Designing a minibinder for a Bacteroidota cytidylyltransferase domain-containing protein

The target is a cytidylyltransferase domain-containing protein from Bacteroidota, possibly a single domain of it: MDKIAFFLPARKGSERVKNKNTRSFAGIEGGLVENKIRQLLSTKHVDEIILSTNDEVCMEVAQKFTLDSRLRIVARPDNLCLSSTNLQDLICYVPTITDADHILWGHVTTPLAGANEYDKGIELYLSNFMKVMIHWLG

The starting binder: MKRKKLKYKHNGEVYYFHIRMLPLPVDDDDEDDVIYLVVITVGHRGRKRRIIFLFFDEDEANDIFN

Predicted starting complex, target first:
Amino acid sequence: MDKIAFFLPARKGSERVKNKNTRSFAGIEGGLVENKIRQLLSTKHVDEIILSTNDEVCMEVAQKFTLDSRLRIVARPDNLCLSSTNLQDLICYVPTITDADHILWGHVTTPLAGANEYDKGIELYLSNFMKVMIHWLG
Amino acid sequence: MKRKKLKYKHNGEVYYFHIRMLPLPVDDDDEDDVIYLVVITVGHRGRKRRIIFLFFDEDEANDIFN
Repeated sequence: MDKIAFFLPARKGSERVKNKNTRSFAGIEGGLVENKIRQLLSTKHVDEIILSTNDEVCMEVAQKFTLDSRLRIVARPDNLCLSSTNLQDLICYVPTITDADHILWGHVTTPLAGANEYDKGIELYLSNFMKVMIHWLG
Repeated sequence: MKRKKLKYKHNGEVYYFHIRMLPLPVDDDDEDDVIYLVVITVGHRGRKRRIIFLFFDEDEANDIFN
């Protein structure tokens, strides 16, 4: 059975440093990161959740969930946390931090992603991707 | 479906990318919904890994594909 990981990048600065005027109104400490981790831990098909971050606040939020062995907090090298970092460099990096054969890539800000949507997407990927691969080879 | 292949040099080593974009219907009693998969097969040192992006917006999927 192929291992499925979810790569969740969250770099410092991508969250916009503190919209301090009104954005703590819901008392959301770690809000988007915590919410996404809870969604991913509720999935049936994700075997490994990799929080790739250089942000200490994100790391602290994720510590609440480390009893679940699926969650891994991986410090991302600073040279891969720049706004100028090419996506291709990050794509080359991801295989170095997991042995998973399939790696989903998502962000804390993905708009319609609950656990059910991720599980459905994985099911569609597996059934259709393998079918398309066979078609191309035949 | 769209596909392309390219080579990318990362830290002095060559990586092979096979990029495919597949629109898939969402079978949730509403057949007009479409998920766009962008699947990047990354080949390096004889091993292949598949990185999967899921989008609901074709323009976002095209940004990754291109």

Nothing here was measured in a laboratory; all structures and binding effects are computational predictions.

Round 1. Binder H10, on strand 1, hydrogen-bonds to target D89 and touches C92, while binder I64, on the helix, grazes target L87. Does H10W+I64F sacrifice predicted binding strength?

Result: No, predicted strength improves, and this design becomes the parent. W10 gives up the hydrogen bond but covers target D89, C92, Y93 and T96, and F64 settles against L87. Either larger ring may help by burying more surface.

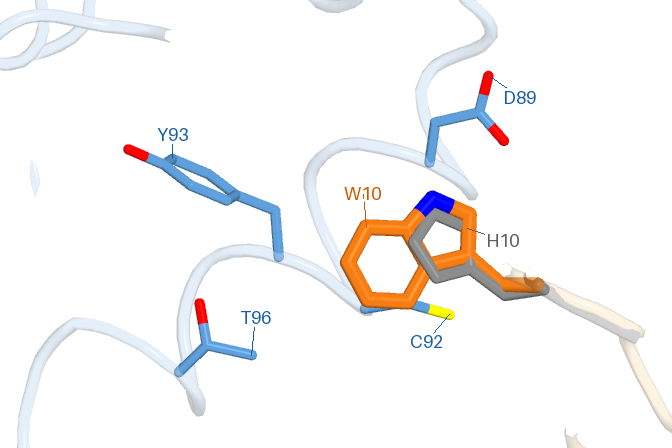
H10W beside target D89, C92, Y93 and T96, with the old side chain gray, the new one orange and target residues blue. Only one of the repeated predictions is pictured each time, with dashes for its possible hydrogen bonds; a bond that most other predictions lack is treated as absent in the text.

Round 2. Binder Y15 rests on target C92, and the loop residue V26 on target K120 and L124. Would Y15F+V26I be considered an affinity-maturing change?

Result: No, modelled affinity stays flat, and the parent stays. F15 still meets C92, suggesting the hydroxyl is dispensable, while I26 keeps only K120.

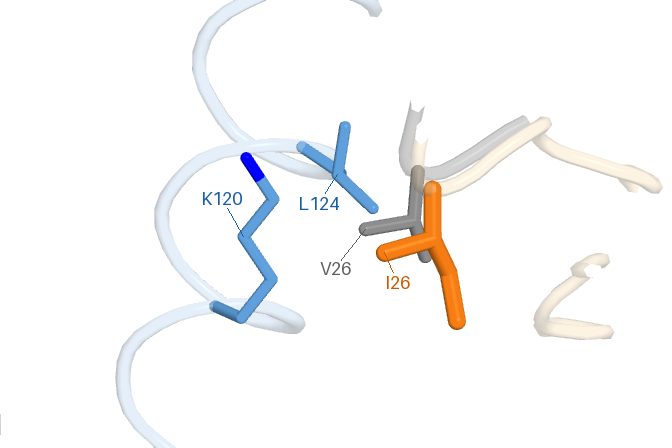
V26I with target K120 and L124.

Round 3. Binder F17 lies against target Q88, I91 and C92, and F53 against target W105. Is the F17W+F53V variant's predicted binding stronger or weaker?

Result: Weaker in the model, so both substitutions are dropped. Each position keeps its partners, though binder Y8 loses some contact with target D89. Valine may cover W105 too sparsely, or tryptophan may fit position 17 poorly.

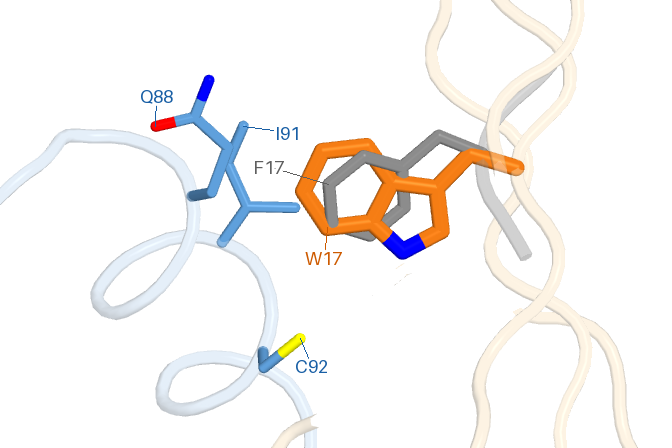
F17W with target Q88, I91 and C92.

Round 4. Binder L6 has no lasting target contact, and L54, on strand 4, sits against target G121. Is L6M+L54M expected to bind worse?

Result: No, it is expected to bind better and becomes the parent. M6 brushes target Q88, M54 now meets Y118, and binder I35 picks up target K120. Flexible methionine may reach surface that leucine cannot, though either substitution could be responsible.

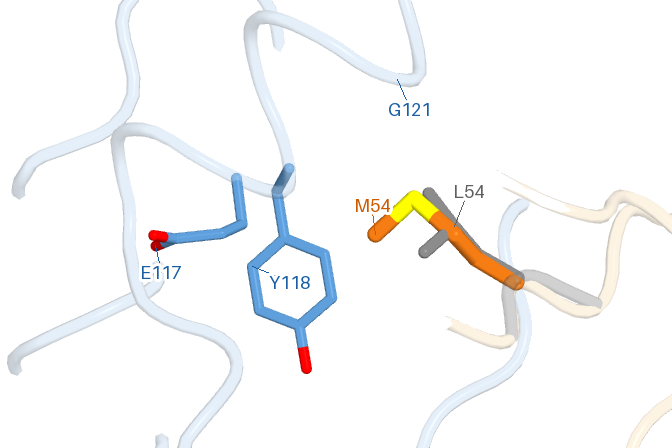
L54M with target E117, Y118 and G121.

Round 5. Binder I19 makes no regular target contact; R50 pairs its backbone with target D101 and I103 and leans on F129. Does I19T+R50N sacrifice binding strength?

Result: No, computed strength improves, making this the parent. T19 stays off the target, while N50 keeps the pairing and trades F129 for a hydrogen bond to Y125. Binder H18 gains target W136, and R20 gains H135 and a hydrogen bond to V132's backbone. The benefit may be spread across these contacts.

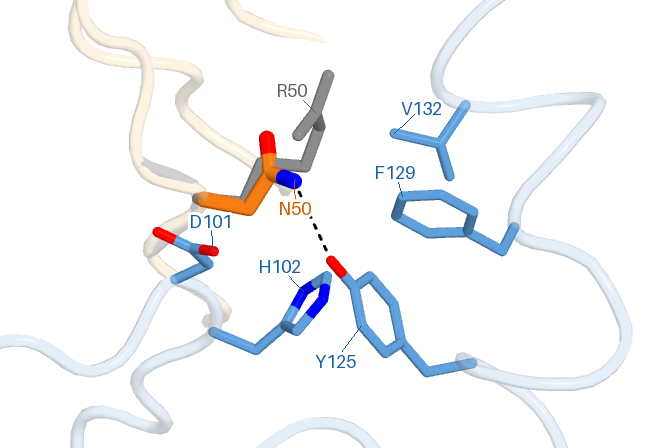
R50N with target D101, H102, Y125, F129 and V132.

Round 6. Binder K5 lacks a stable target contact, and I35, on strand 3, touches target L124. Would K5R+I35M count as affinity-maturing?

Result: No, predicted affinity is level, and neither is kept. R5 also finds no partner, and M35 adds target G121 without evident benefit.

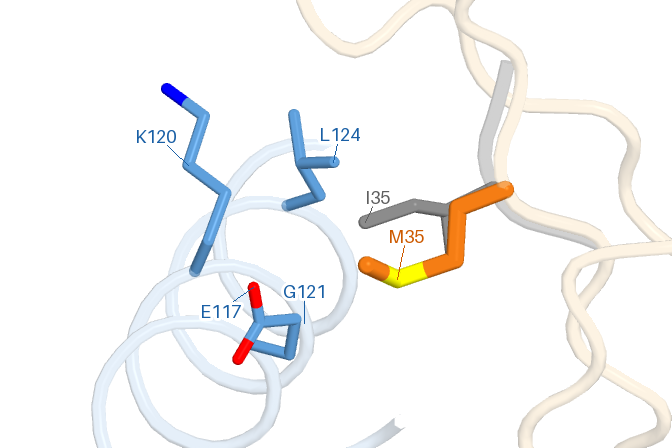
I35M with target E117, K120, G121 and L124.

Round 7. Binder P23 has no consistent target partner, and I35 meets target L124. Is P23A+I35M predicted to bind more strongly or more weakly?

Result: Neither; the predictions are about equal, so the parent stands. A23 stays uninvolved, M35 again adds G121, and binder R20 loses target H135. Position 35 seems to accept either hydrophobic residue.

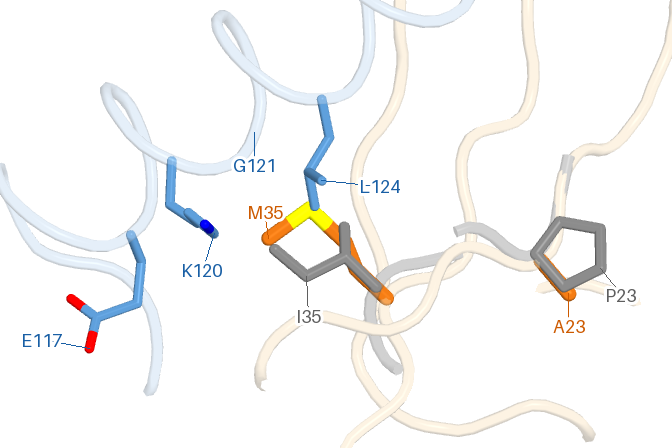
I35M and P23A, with target E117, K120, G121 and L124.

Round 8. Binder R3 skims target H135, while R20 touches target V132, H135 and W136 and hydrogen-bonds to V132's backbone. Is R3S+R20F going to bind worse?

Result: No, about equally in the model, and the parent remains. Neither new residue holds a contact, and binder T41 and K48 lose contact with target W136. This patch may contribute less than its contacts suggest.

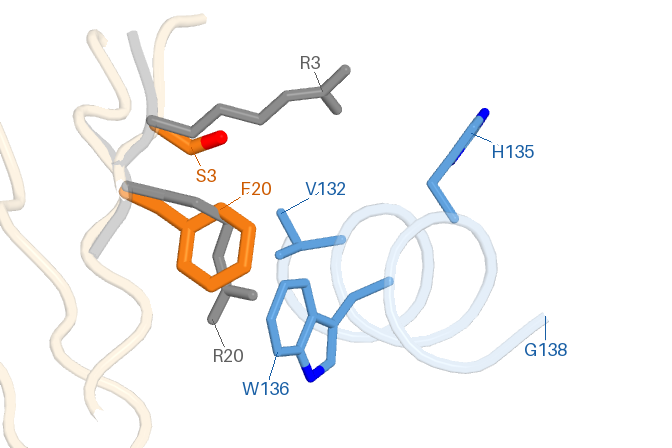
R20F and R3S, with target V132, H135, W136 and G138.

Round 9. Binder T41 hydrogen-bonds to target W136; I52 pairs its backbone with target I103 and W105 and nestles against L104 and Y125. Does T41L+I52Y sacrifice binding strength?

Result: Yes, predicted strength falls, and the pair is discarded. L41 disengages, while Y52 keeps its partners and adds side contacts with H102 and I103. Binder N50 loses its bond to target Y125, and K48 loses W136. Tyrosine may crowd the paired strands, though L41 could share the blame.

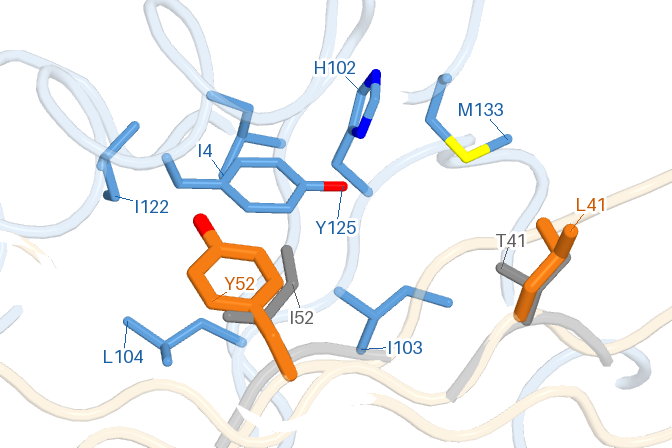
I52Y and T41L, with target I4, H102, I103, L104, I122, Y125 and M133.

Round 10. Binder Y15 touches target C92, and T41 bonds to target W136. Would Y15F+T41V mature affinity?

Result: No, computed affinity holds steady, leaving the parent in place. F15 keeps C92, V41 switches to target F129 and M133, and binder R49 gains a salt bridge to target D101. These gains may offset the lost hydrogen bond.

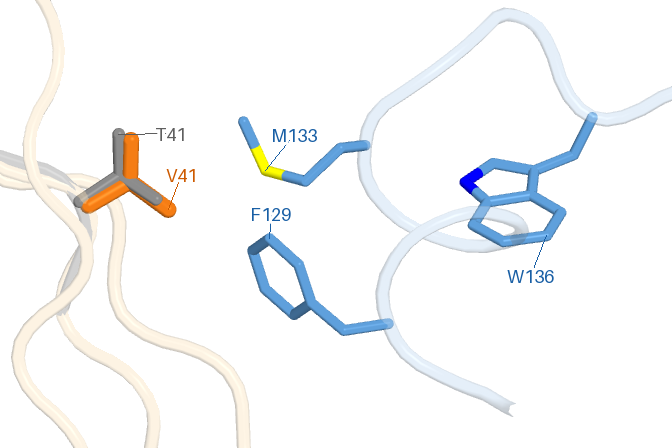
T41V with target F129, M133 and W136.

Round 11. On strand 2, binder Y15 contacts target C92, and L24 contacts target L124 and N128. Stronger or weaker: which describes Y15N+L24D?

Result: Weaker, by prediction, and it is set aside. N15 retains C92, but D24 loses both partners, and binder R20 and V26 shed contacts even as L22 and I35 gain some. A carboxylate probably suits the greasy L124 surface poorly, although losing the ring at 15 may also matter.

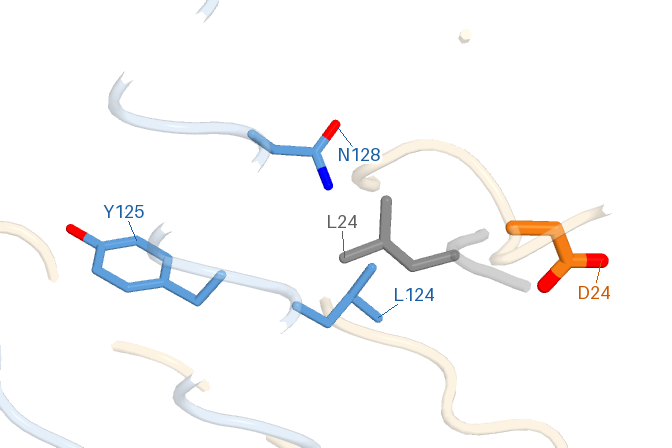
L24D with target L124, Y125 and N128.

Round 12. Binder L24 lies on target L124 and N128, and K48 on target W136. Is L24M+K48V expected to bind worse?

Result: No, about equally in the computation; the parent is retained. M24, also flexible and nonpolar, keeps both partners. V48 only brushes target D101, so lysine's contact with W136 appears expendable.

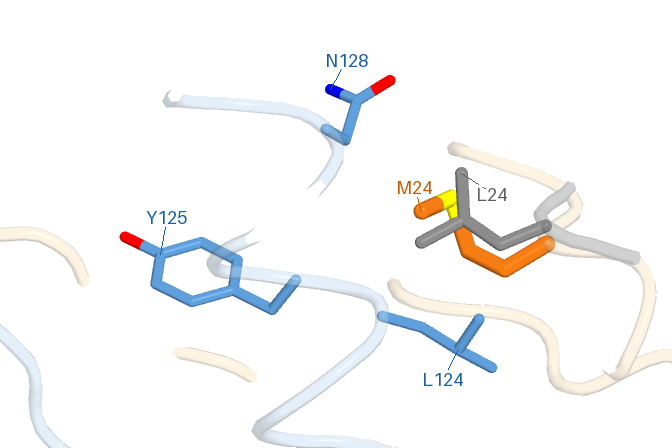
L24M with target L124, Y125 and N128.

Round 13. Binder W10 spans target D89, C92, Y93 and T96, and V39 touches target Y125. Does W10N+V39I sacrifice binding strength?

Result: No, modelled strength is preserved, and the parent carries on. N10 hydrogen-bonds to D89 and touches C92, while I39 keeps Y125. A polar bond may stand in for broad coverage, so tryptophan looks optional here.

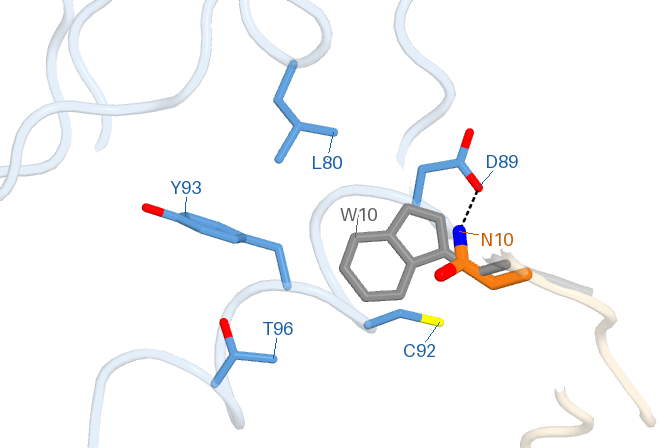
W10N with target L80, D89, C92, Y93 and T96.

Round 14. Binder I35 touches target L124, and I52 sits against target L104 and Y125 within the strand pairing. Would I35Q+I52M be considered affinity-maturing?

Result: No, it erodes predicted affinity and is dropped. Q35 loses L124, while M52, like Y52, adds side contacts with H102 and I103. Binder D33 gains a salt bridge to target K120, but R20, L24 and V26 each lose an interaction. Position 35 may need a nonpolar residue, or 52 may prefer isoleucine's strand-friendly branching.

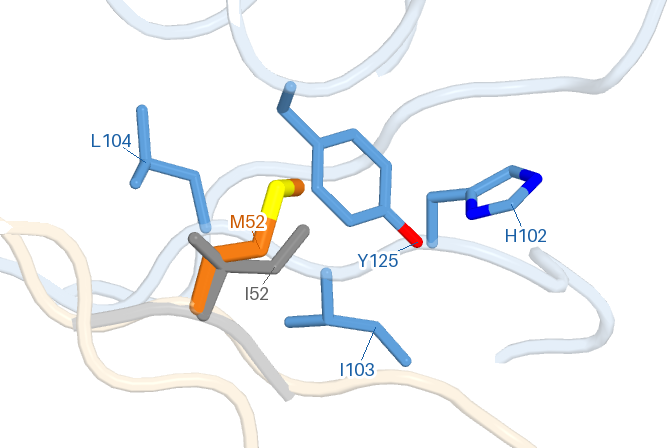
I52M with target H102, I103, L104 and Y125.

Round 15. Binder L22 grazes target V132, and K48 rests on target W136. Does L22E+K48V bind more strongly or more weakly?

Result: Neither; predicted binding is about equal, so the parent stays. E22 hydrogen-bonds to target N128, and V48 skims D101. Binder H18 and R20 lose interactions around target V132, H135 and W136, perhaps cancelling any gain.

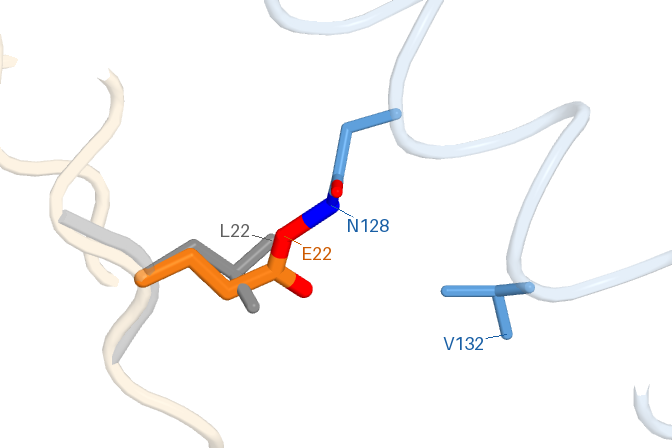
L22E with target N128 and V132.

Round 16. Binder R3 lightly contacts target H135, and N50's side chain bonds to target Y125. Is R3Y+N50Y going to bind worse?

Result: No, it is computed to bind about equally and is not adopted. Y3 finds no partner. Y50 keeps the backbone pairing and lies against target H102, F129 and V132, which may compensate for the lost bond.

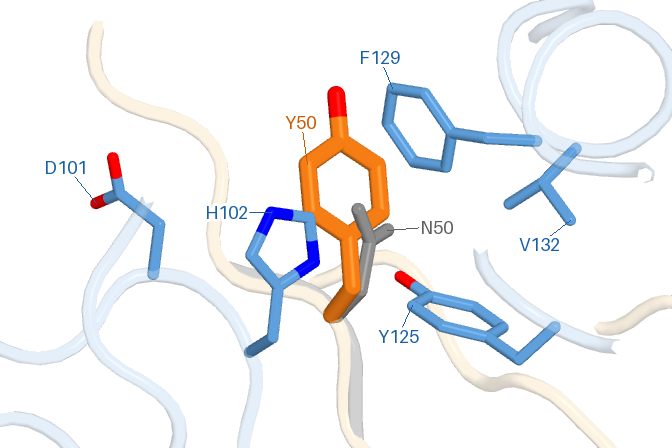
N50Y with target D101, H102, Y125, F129 and V132.

Round 17. Binder R20 engages target V132, H135 and W136, and N50 bonds to target Y125. Does R20F+N50R sacrifice binding strength?

Result: No, predicted strength is preserved, and the parent is unchanged. F20 touches only V132, and R50 returns to F129 with its backbone still paired. Since restoring arginine shows no cost here, N50 alone cannot be credited for round 5.

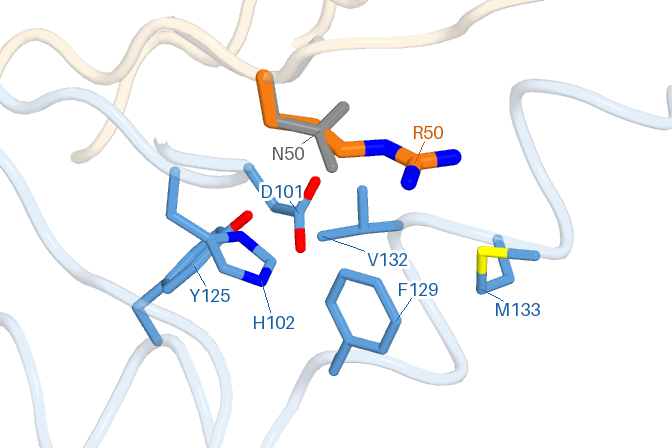
N50R with target D101, H102, Y125, F129, V132 and M133.

Round 18. Binder L24 meets target L124 and N128, and F53 lies on target W105. Would L24Y+F53V mature affinity?

Result: No, modelled affinity erodes, and both are rejected. Y24 only grazes L124, and V53 only grazes W105. Both variants carrying V53 fare worse, suggesting W105 favors a large partner, though neither isolates that substitution.

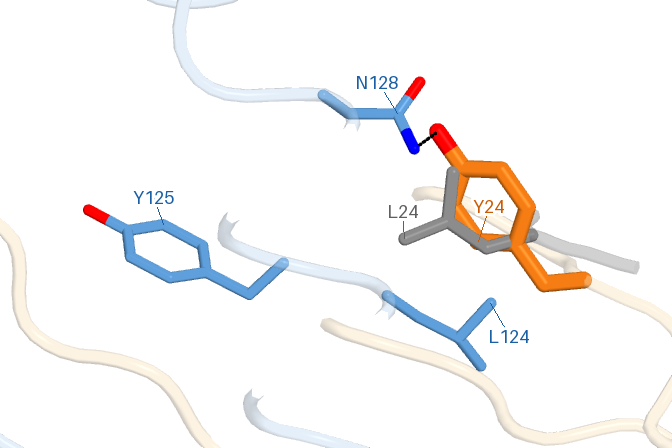
L24Y with target L124, Y125 and N128.

The best design comes from round 5 and carries L6M+H10W+I19T+R50N+L54M+I64F. It has a confidently modelled interface and is predicted to bind far better than the start: MKRKKMKYKWNGEVYYFHTRMLPLPVDDDDEDDVIYLVVITVGHRGRKRNIIFMFFDEDEANDFFN

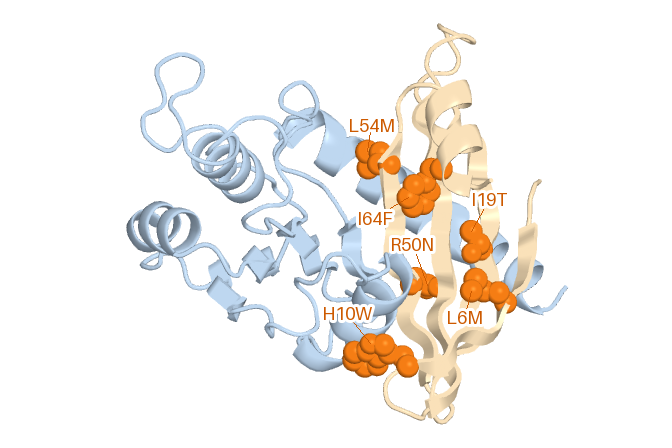
The whole final complex, with the target pale blue, the binder pale orange and side chains that differ from the start as orange spheres.

What does this target want? The predictions favor a binder strand that pairs with target D101, I103 and W105 through the backbones of positions 50 and 52, flanked by hydrophobic side chains: I51 against target I91, I52 against L104 and Y125, F53 against W105 and M54 against Y118. Position 50 tolerates asparagine, tyrosine or arginine. Binder R49 hydrogen-bonds to the backbone of target P95, T98 and A100 but was never varied.

Along the target's L87 to T96 stretch, the favored design places aromatic residues at 8, 10, 15, 17 and 64, although asparagine can serve at 10. Near target L124, the predictions favor nonaromatic hydrophobic residues at 24 and 35. Contacts around target H135 and W136 appear more negotiable.

The predictions argue against shrinking F53, replacing I52 with tyrosine or methionine, and putting aspartate or glutamine beside target L124. Because substitutions came in pairs, each of these preferences remains an inference.